The target was a putative gamma-glutamylcyclotransferase from Rhodospirillales.

Target sequence: MLLFAFGTLMDADVRALVLGRASPDAEARPAILPDHRRLRVAGEVYPAVVPDPGGAVAGLLLPLRSPHERERVQYFEGLHQILRGHTVRCRRDGPVTALVCASADTVQVGTEPWSFAAWRARHKAVYLSATAAYMAGFGRVGVREALAGWAGAFAAVPPGGSASAGG

Starting minibinder sequence: MALFAGMSPAERTAKRRRILLLLALHELNEQMNAAGIPPEDRARMKAELRAAKERIPDGPEFKDRLNAARRRLIEEWERRNR

Here is the predicted structure of the unmutated complex.
């Protein structure tokens, strides 16, 4: 089973947290998702793809080695982004079917193009920490319960602002 | 608590509000499926819930007011379409 990564899963450290194993760039293959555009999700640091006839999104084809890894990716994508089959183009293999993370209409996609390099430079460190904490719940709590717990934890953190090395 | 490292109080509040909206939209979708609400009404109701989130100030009542707005949207649709 192949996954087409167009966002934060293009980063090998994010992939390691999500898949629960090393996923080095050497096993990834460049590919193109046709007729789409990659835009930043409103208020977030990560992207979504939206239909755009004539457009193209460059990303990576990644092997998923089990149904368990697909379940981990779906947990990572949450309630409003869903893995669906789609044709992508790979230089080596031509057209192939891969899972692509499709946003539900509840996702508010912005108008700003999303840049992987900019995300990696500005947001990766905090994003990795949050991803590690979230993925620790896989197999123990569902997505809805995990998100509700985060909302409660955000409310409980006292004002005062010092960064903590905890966790 | 490490997942909050480096976030200002304003950033934490904004994230909490987005998470609560995502949970409310998920519940709204489930309620609309159960009631058989047609696509054009679903789009309007989701937009109204997003607008309600923007009108509700930050504070301890935010979650309850957002959920009350969600419930009101369902109740109003049902009353109008009975």
């Amino acid at each position: 089973m192949l996954l087409f990564a167009f966002g934060t899963l293009m980063d090998a450290d994010v992939r390691a947290l999500v898949l629960g194993r090393a996923s080095p760039d050497a096993e990834a293959r460049p590919a193109i998702l046709p007729d789409h555009r990659r835009l930043r999700v409103a208020g977030e640091v990560y992207p979504a793809v939206v239909p755009d006839p004539g457009g193209a999104v460059a990303g990576l084809l990644l092997p998923l080695r089990s149904p368990h890894e697909r379940e981990r990716v779906q947990y990572f994508e949450g309630l409003h982004q869903i893995l669906r089959g789609h044709t992508v183009r790979c230089r080596r293999d031509g057209p192939v079917t891969a899972l692509v993370c499709a946003s539900a209409d509840t996702v508010q996609v912005g108008t700003e193009p999303w840049s992987f390099a900019a995300w990696r430079a500005r947001h990766k460190a905090v994003y990795l920490s949050a991803t590690a904490a979230y993925m620790a719940g896989f197999g123990r709590v569902g997505v809805r319960e995990a998100l509700a717990g985060w909302a409660g934890a955000f409310a409980a953190v006292p004002p005062g602002g010092s960064a903590s090395a905890g966790g | 608590m490490a997942l909050f490292a480096g976030m200002s109080p304003a950033e934490r509040t904004a994230k909490r509000r987005r998470i609560l909206l995502l949970l409310a939209l998920h519940e709204l979708n489930e309620q609309m499926n159960a009631a058989g609400i047609p696509p054009e009404d679903r789009a309007r109701m989701k937009a109204e819930l997003r607008a309600a989130k923007e009108r509700i100030p930050d504070g301890p009542e935010f979650k309850d007011r957002l959920n009350a707005a969600r419930r009101r949207l369902i109740e109003e649709w049902e009353r109008r379409n009975r």

All structures here are computed models of the complex, and the binding outcomes are predictions drawn from them, not measurements.

The binder mutation R16S, in helix 2, was predicted to improve binding. Serine kept arginine's hydrogen bond to the target's A151 backbone and its packing against A151, F154 and A155, while binder H26 gained a hydrogen bond to target R144. A long, charged side chain seemed unnecessary beside this nonpolar patch. The variant became the template for further mutations.

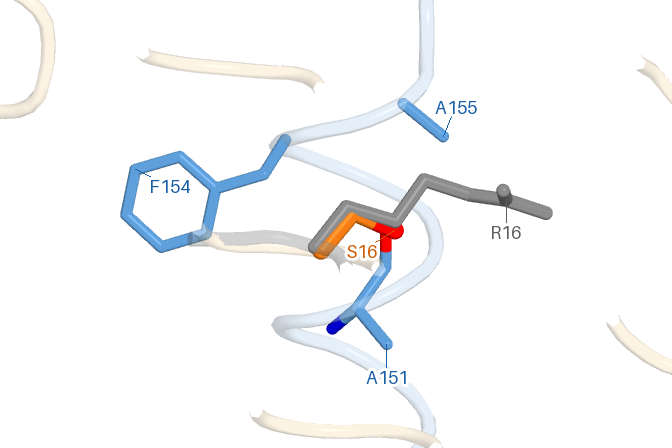
R16S, with the old side chain in gray, the new one in orange and target A151, F154 and A155 in blue. The close-ups each come from a single predicted structure, whose polar contacts are dashed; a bond that most other predictions lack is treated as absent in the text.

With S16I and L22N, the binder was predicted to bind far more weakly. It could not be placed reliably, so new contacts were unknown. Branched isoleucine may have crowded target A151, or asparagine may have failed to replace leucine against target H80.

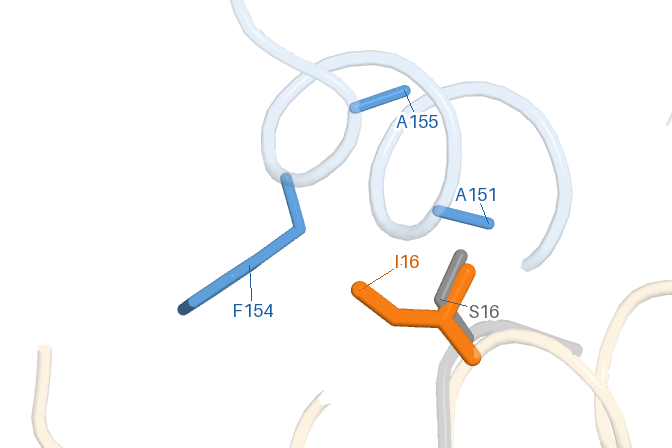
S16I beside target A151, F154 and A155.

Combining S16Q, I19S and L20I was computed to be strongly unfavorable, and no dependable binding mode emerged. In the template, I19 lay against target L147, W150, A151 and F154, and L20 against A151. A small, polar serine would plausibly leave that hydrophobic surface uncovered, though its effect was not isolated.

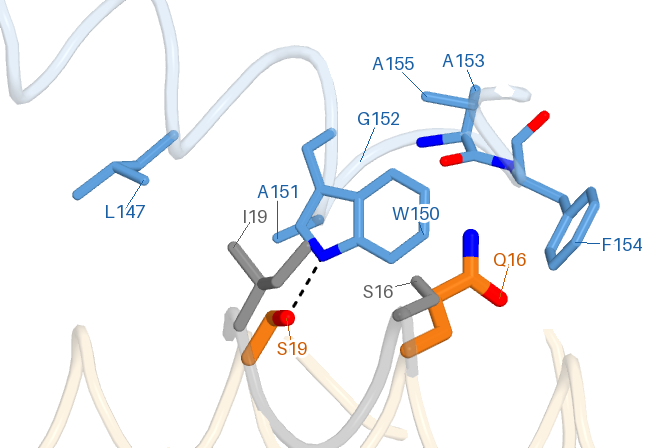
S16Q and I19S near target L147, W150, A151 and F154.

F4S, R12K and K15E together were predicted to impair binding severely, leaving the binder's position uncertain. All three original residues had touched target F154, and K15 had formed a salt bridge with target E44. Charge repulsion from E44 and the loss of aromatic packing were both possible causes.

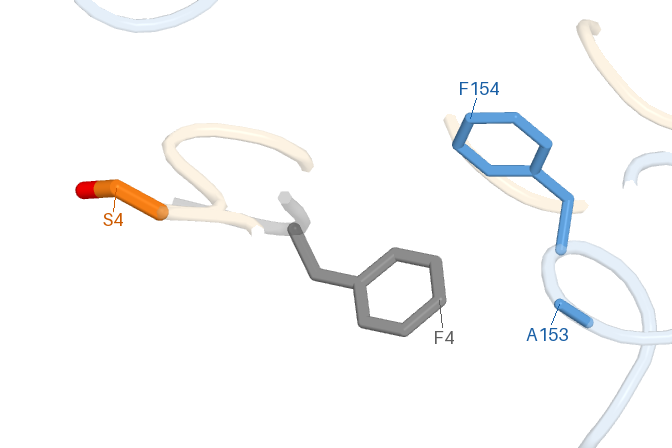
F4S laid onto the template's pose, with target A153 and F154.

A variant carrying A2S, A5L and K46R was predicted to bind more tightly. In helix 3, R46 kept the salt bridge to target D105 and added packing against it, perhaps through its broader charged group. S2 and L5 in helix 1 only grazed target S129 and V126, respectively. Binder N29 gained a hydrogen bond to D105, while binder L22 lost its backbone hydrogen bond to target H80. No single mutation could be credited, and all three entered the template.

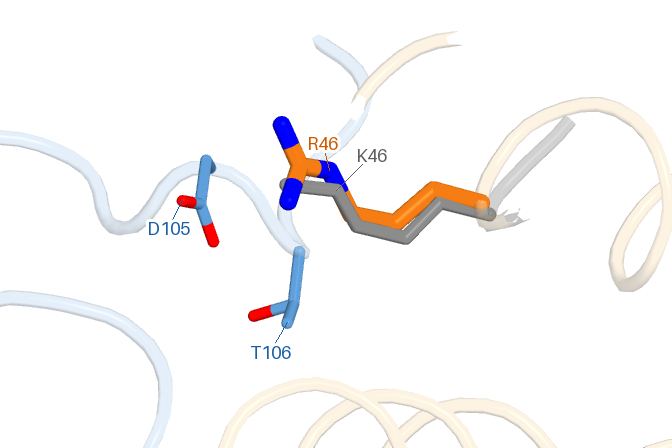
K46R with target D105 and T106.

The modelled interface deteriorated sharply with F4R, I19V and R50K, and no trustworthy arrangement remained. Arginine put a charge where F4 had met target A153 and F154, and valine shortened a central hydrophobic side chain. Lysine may also have been unable to reproduce R50's hydrogen bonds to the target backbone at D105 and T106.

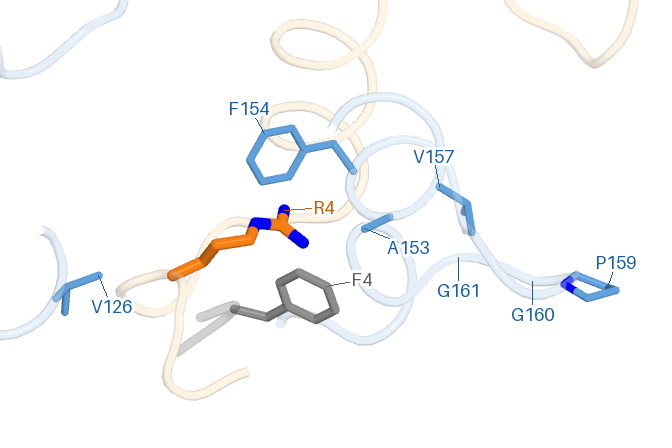
F4R near target A153, F154 and V157.

R12Q, S16K and L25M gave a variant predicted to bind much worse. The binder shifted: Q12 only brushed target A155 where R12 had rested on F154, and K16 kept just the packing against target A151. M25 still met target T106. Binder L22 regained its hydrogen bond, but binder L3, M7 and N29 lost their contacts with target W150, F154 and D105, respectively. A looser hold on the aromatic patch probably contributed.

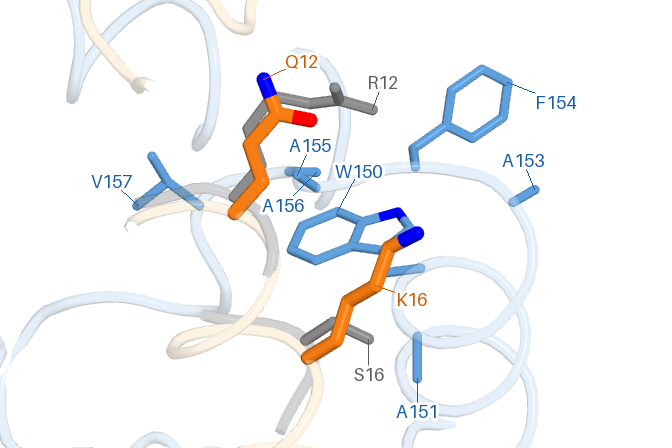
S16K and R12Q along target A151, F154 and A155.

L3F alone left predicted binding about the same. Leucine in helix 1 had sat against target A130, A133 and W150, whereas phenylalanine skimmed a wider area that included V126, S129, A130 and W150. Broader but lighter contact apparently offered no advantage, and the template kept L3.

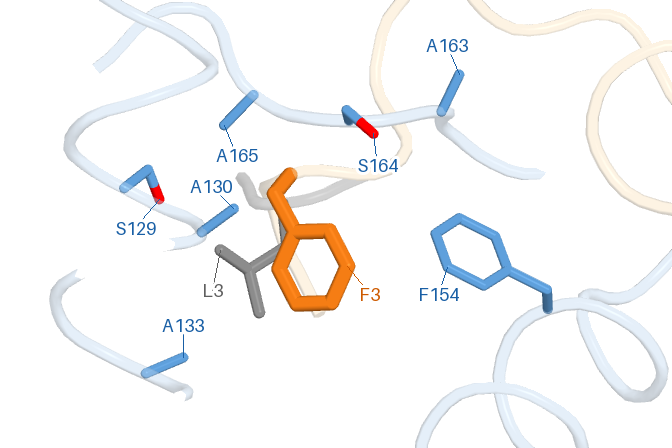
L3F among target S129, A130, A133 and F154.

E30H was computed to be roughly neutral and was not retained. The salt bridge to target R144 disappeared, with no steady replacement from histidine, while binder L3 picked up target F154. That bridge seemed dispensable, possibly because binder E27 could also pair with R144.

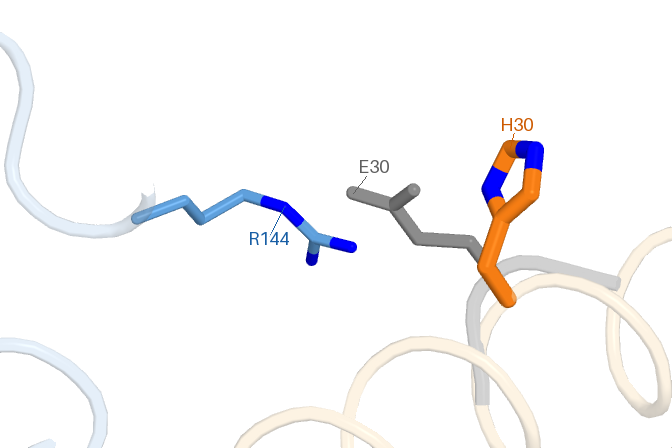
E30H and target R144.

Introducing F4H, R12Y and L23E was predicted to weaken binding greatly. The model gave no reliable placement. L23 had nestled against target R144, L147 and A148, so glutamate may have been costly on that partly hydrophobic surface despite the nearby arginine. The other two mutations altered contacts with target F154 and could also have mattered.

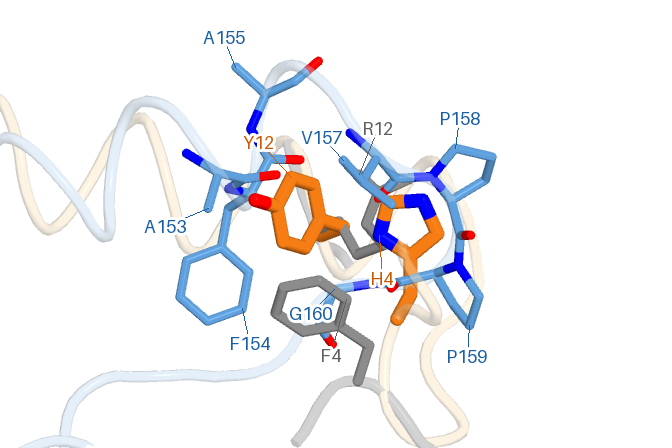
R12Y and F4H laid onto the template's pose, near target A153, F154 and V157.

With F4M, the modelled interface neither improved nor deteriorated appreciably. Methionine covered target A153 and F154 as phenylalanine had, suggesting that a hydrophobic chain could stand in for the ring. The template stayed as it was.

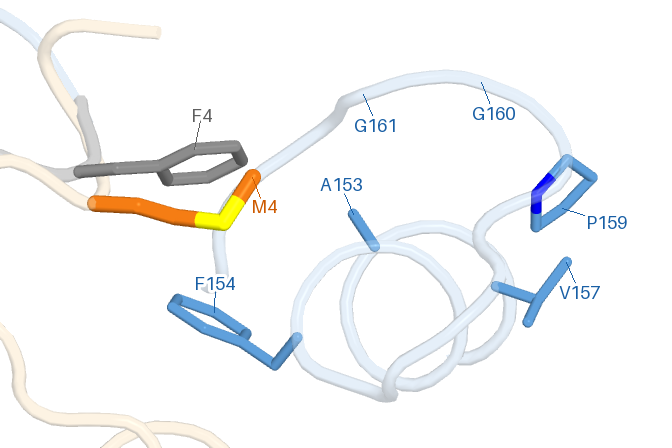
F4M beside target A153, F154 and V157.

L3F, F4M and E40D in combination were computed to be favorable. F3 now settled against target S129, A130, W150 and F154, while M4 maintained the contacts with A153 and F154. Since each had been neutral alone, flexible methionine may have made room for the neighboring ring. Binder position 40 had no steady target contact before or after, but a contribution could not be excluded. All three were carried forward.

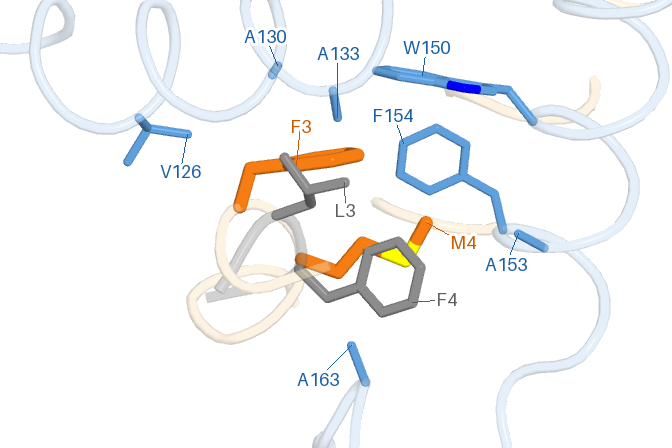
L3F and F4M with target A130, W150, A153 and F154.

The variant with F3E, M4D and R46K was predicted to bind worse. Neither acidic residue held a steady contact, consistent with charges being poorly suited to the target's W150 and F154 surface. K46 kept the salt bridge to target D105 without the extra packing. Binder L5 came to rest on target V126 and F154, perhaps compensating in part, and binder H26 moved its hydrogen bond from target R144 to the L79 backbone.

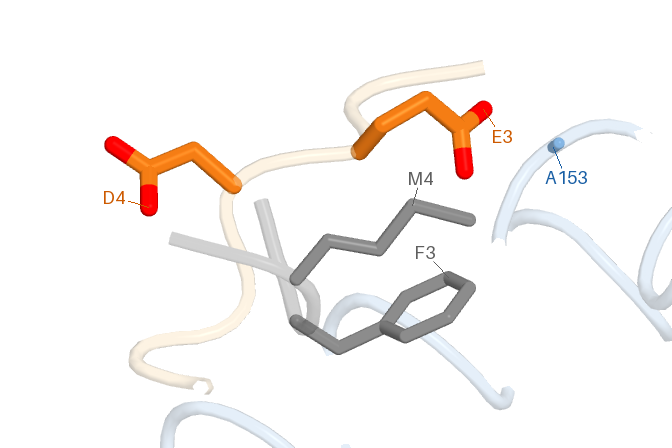
F3E and M4D near target A153, with the template laid onto the new pose.

The modelled interface improved with G6A and E61T, and both joined the template. Neither position touched the target steadily before or after, so their own contacts did not explain the result. Alanine may have stabilized helix 1, as it favors helices more than glycine does. Binder M1 gained packing against target A133 and W150, and binder H26 exchanged its hydrogen bond to target R144 for one to the L79 backbone.

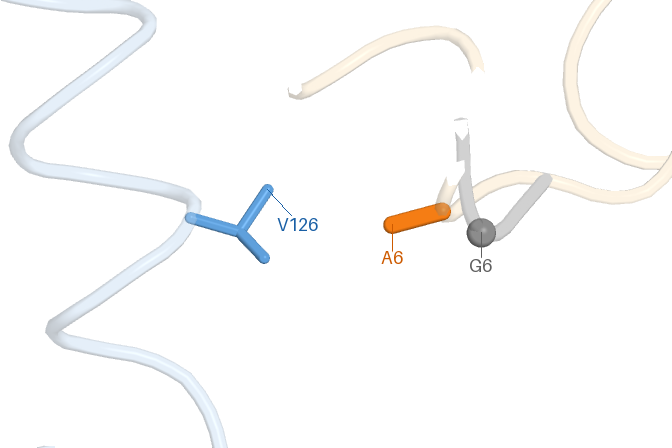
G6A with target V126.

M1S made little difference to predicted binding and was not kept. Serine lost methionine's contacts with target A133 and W150, which suggested that this terminal packing contributed little.

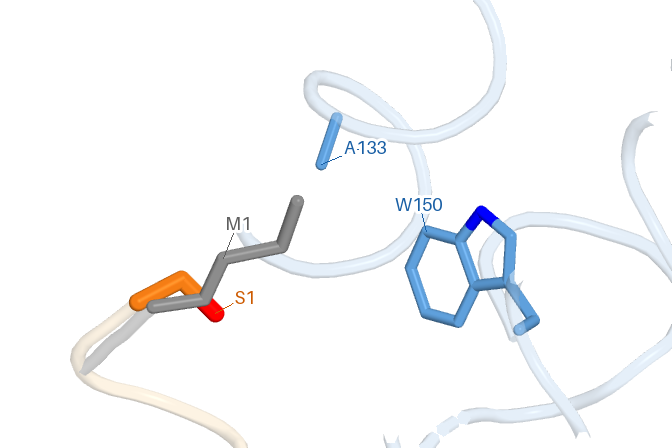
M1S near target A133 and W150.

The best design carried A2S, L3F, F4M, A5L, G6A, R16S, E40D, K46R and E61T. Its interface was modelled with confidence, and it was predicted to bind far better than the starting binder.

Final sequence: MSFMLAMSPAERTAKSRRILLLLALHELNEQMNAAGIPPDDRARMRAELRAAKERIPDGPTFKDRLNAARRRLIEEWERRNR

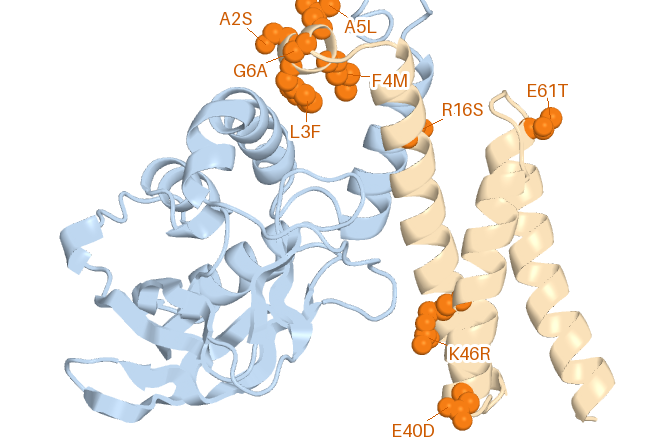
The final complex, with the target in pale blue, the binder in pale orange and side chains that differ from the start as orange spheres.

Overall, the predictions favored hydrophobic coverage of the target helix bearing L147, W150, A151 and F154. Binder F3 and M4 supplied it from helix 1, and I19, L20 and L23 from helix 2, with R12 against F154 and a small serine at position 16 bonding to the A151 backbone. Binder L22, L25 and H26 covered the target loops around L79, H80 and T106.

Around this core, the favored design matched charges: binder K15 and R18 with target E44, binder E27 with target R144, and binder R46 with target D105, supported by hydrogen bonds from binder N29 and R50. Binder M1 and E30 were replaceable. The predictions disfavored variants with polar or charged residues at binder positions 3, 4, 19, 22 or 23, larger residues at 16, or a reversed charge at 15. Apart from the comparison of arginine and serine at 16, those cautions rested on combined mutations, so the cost of each remained an inference.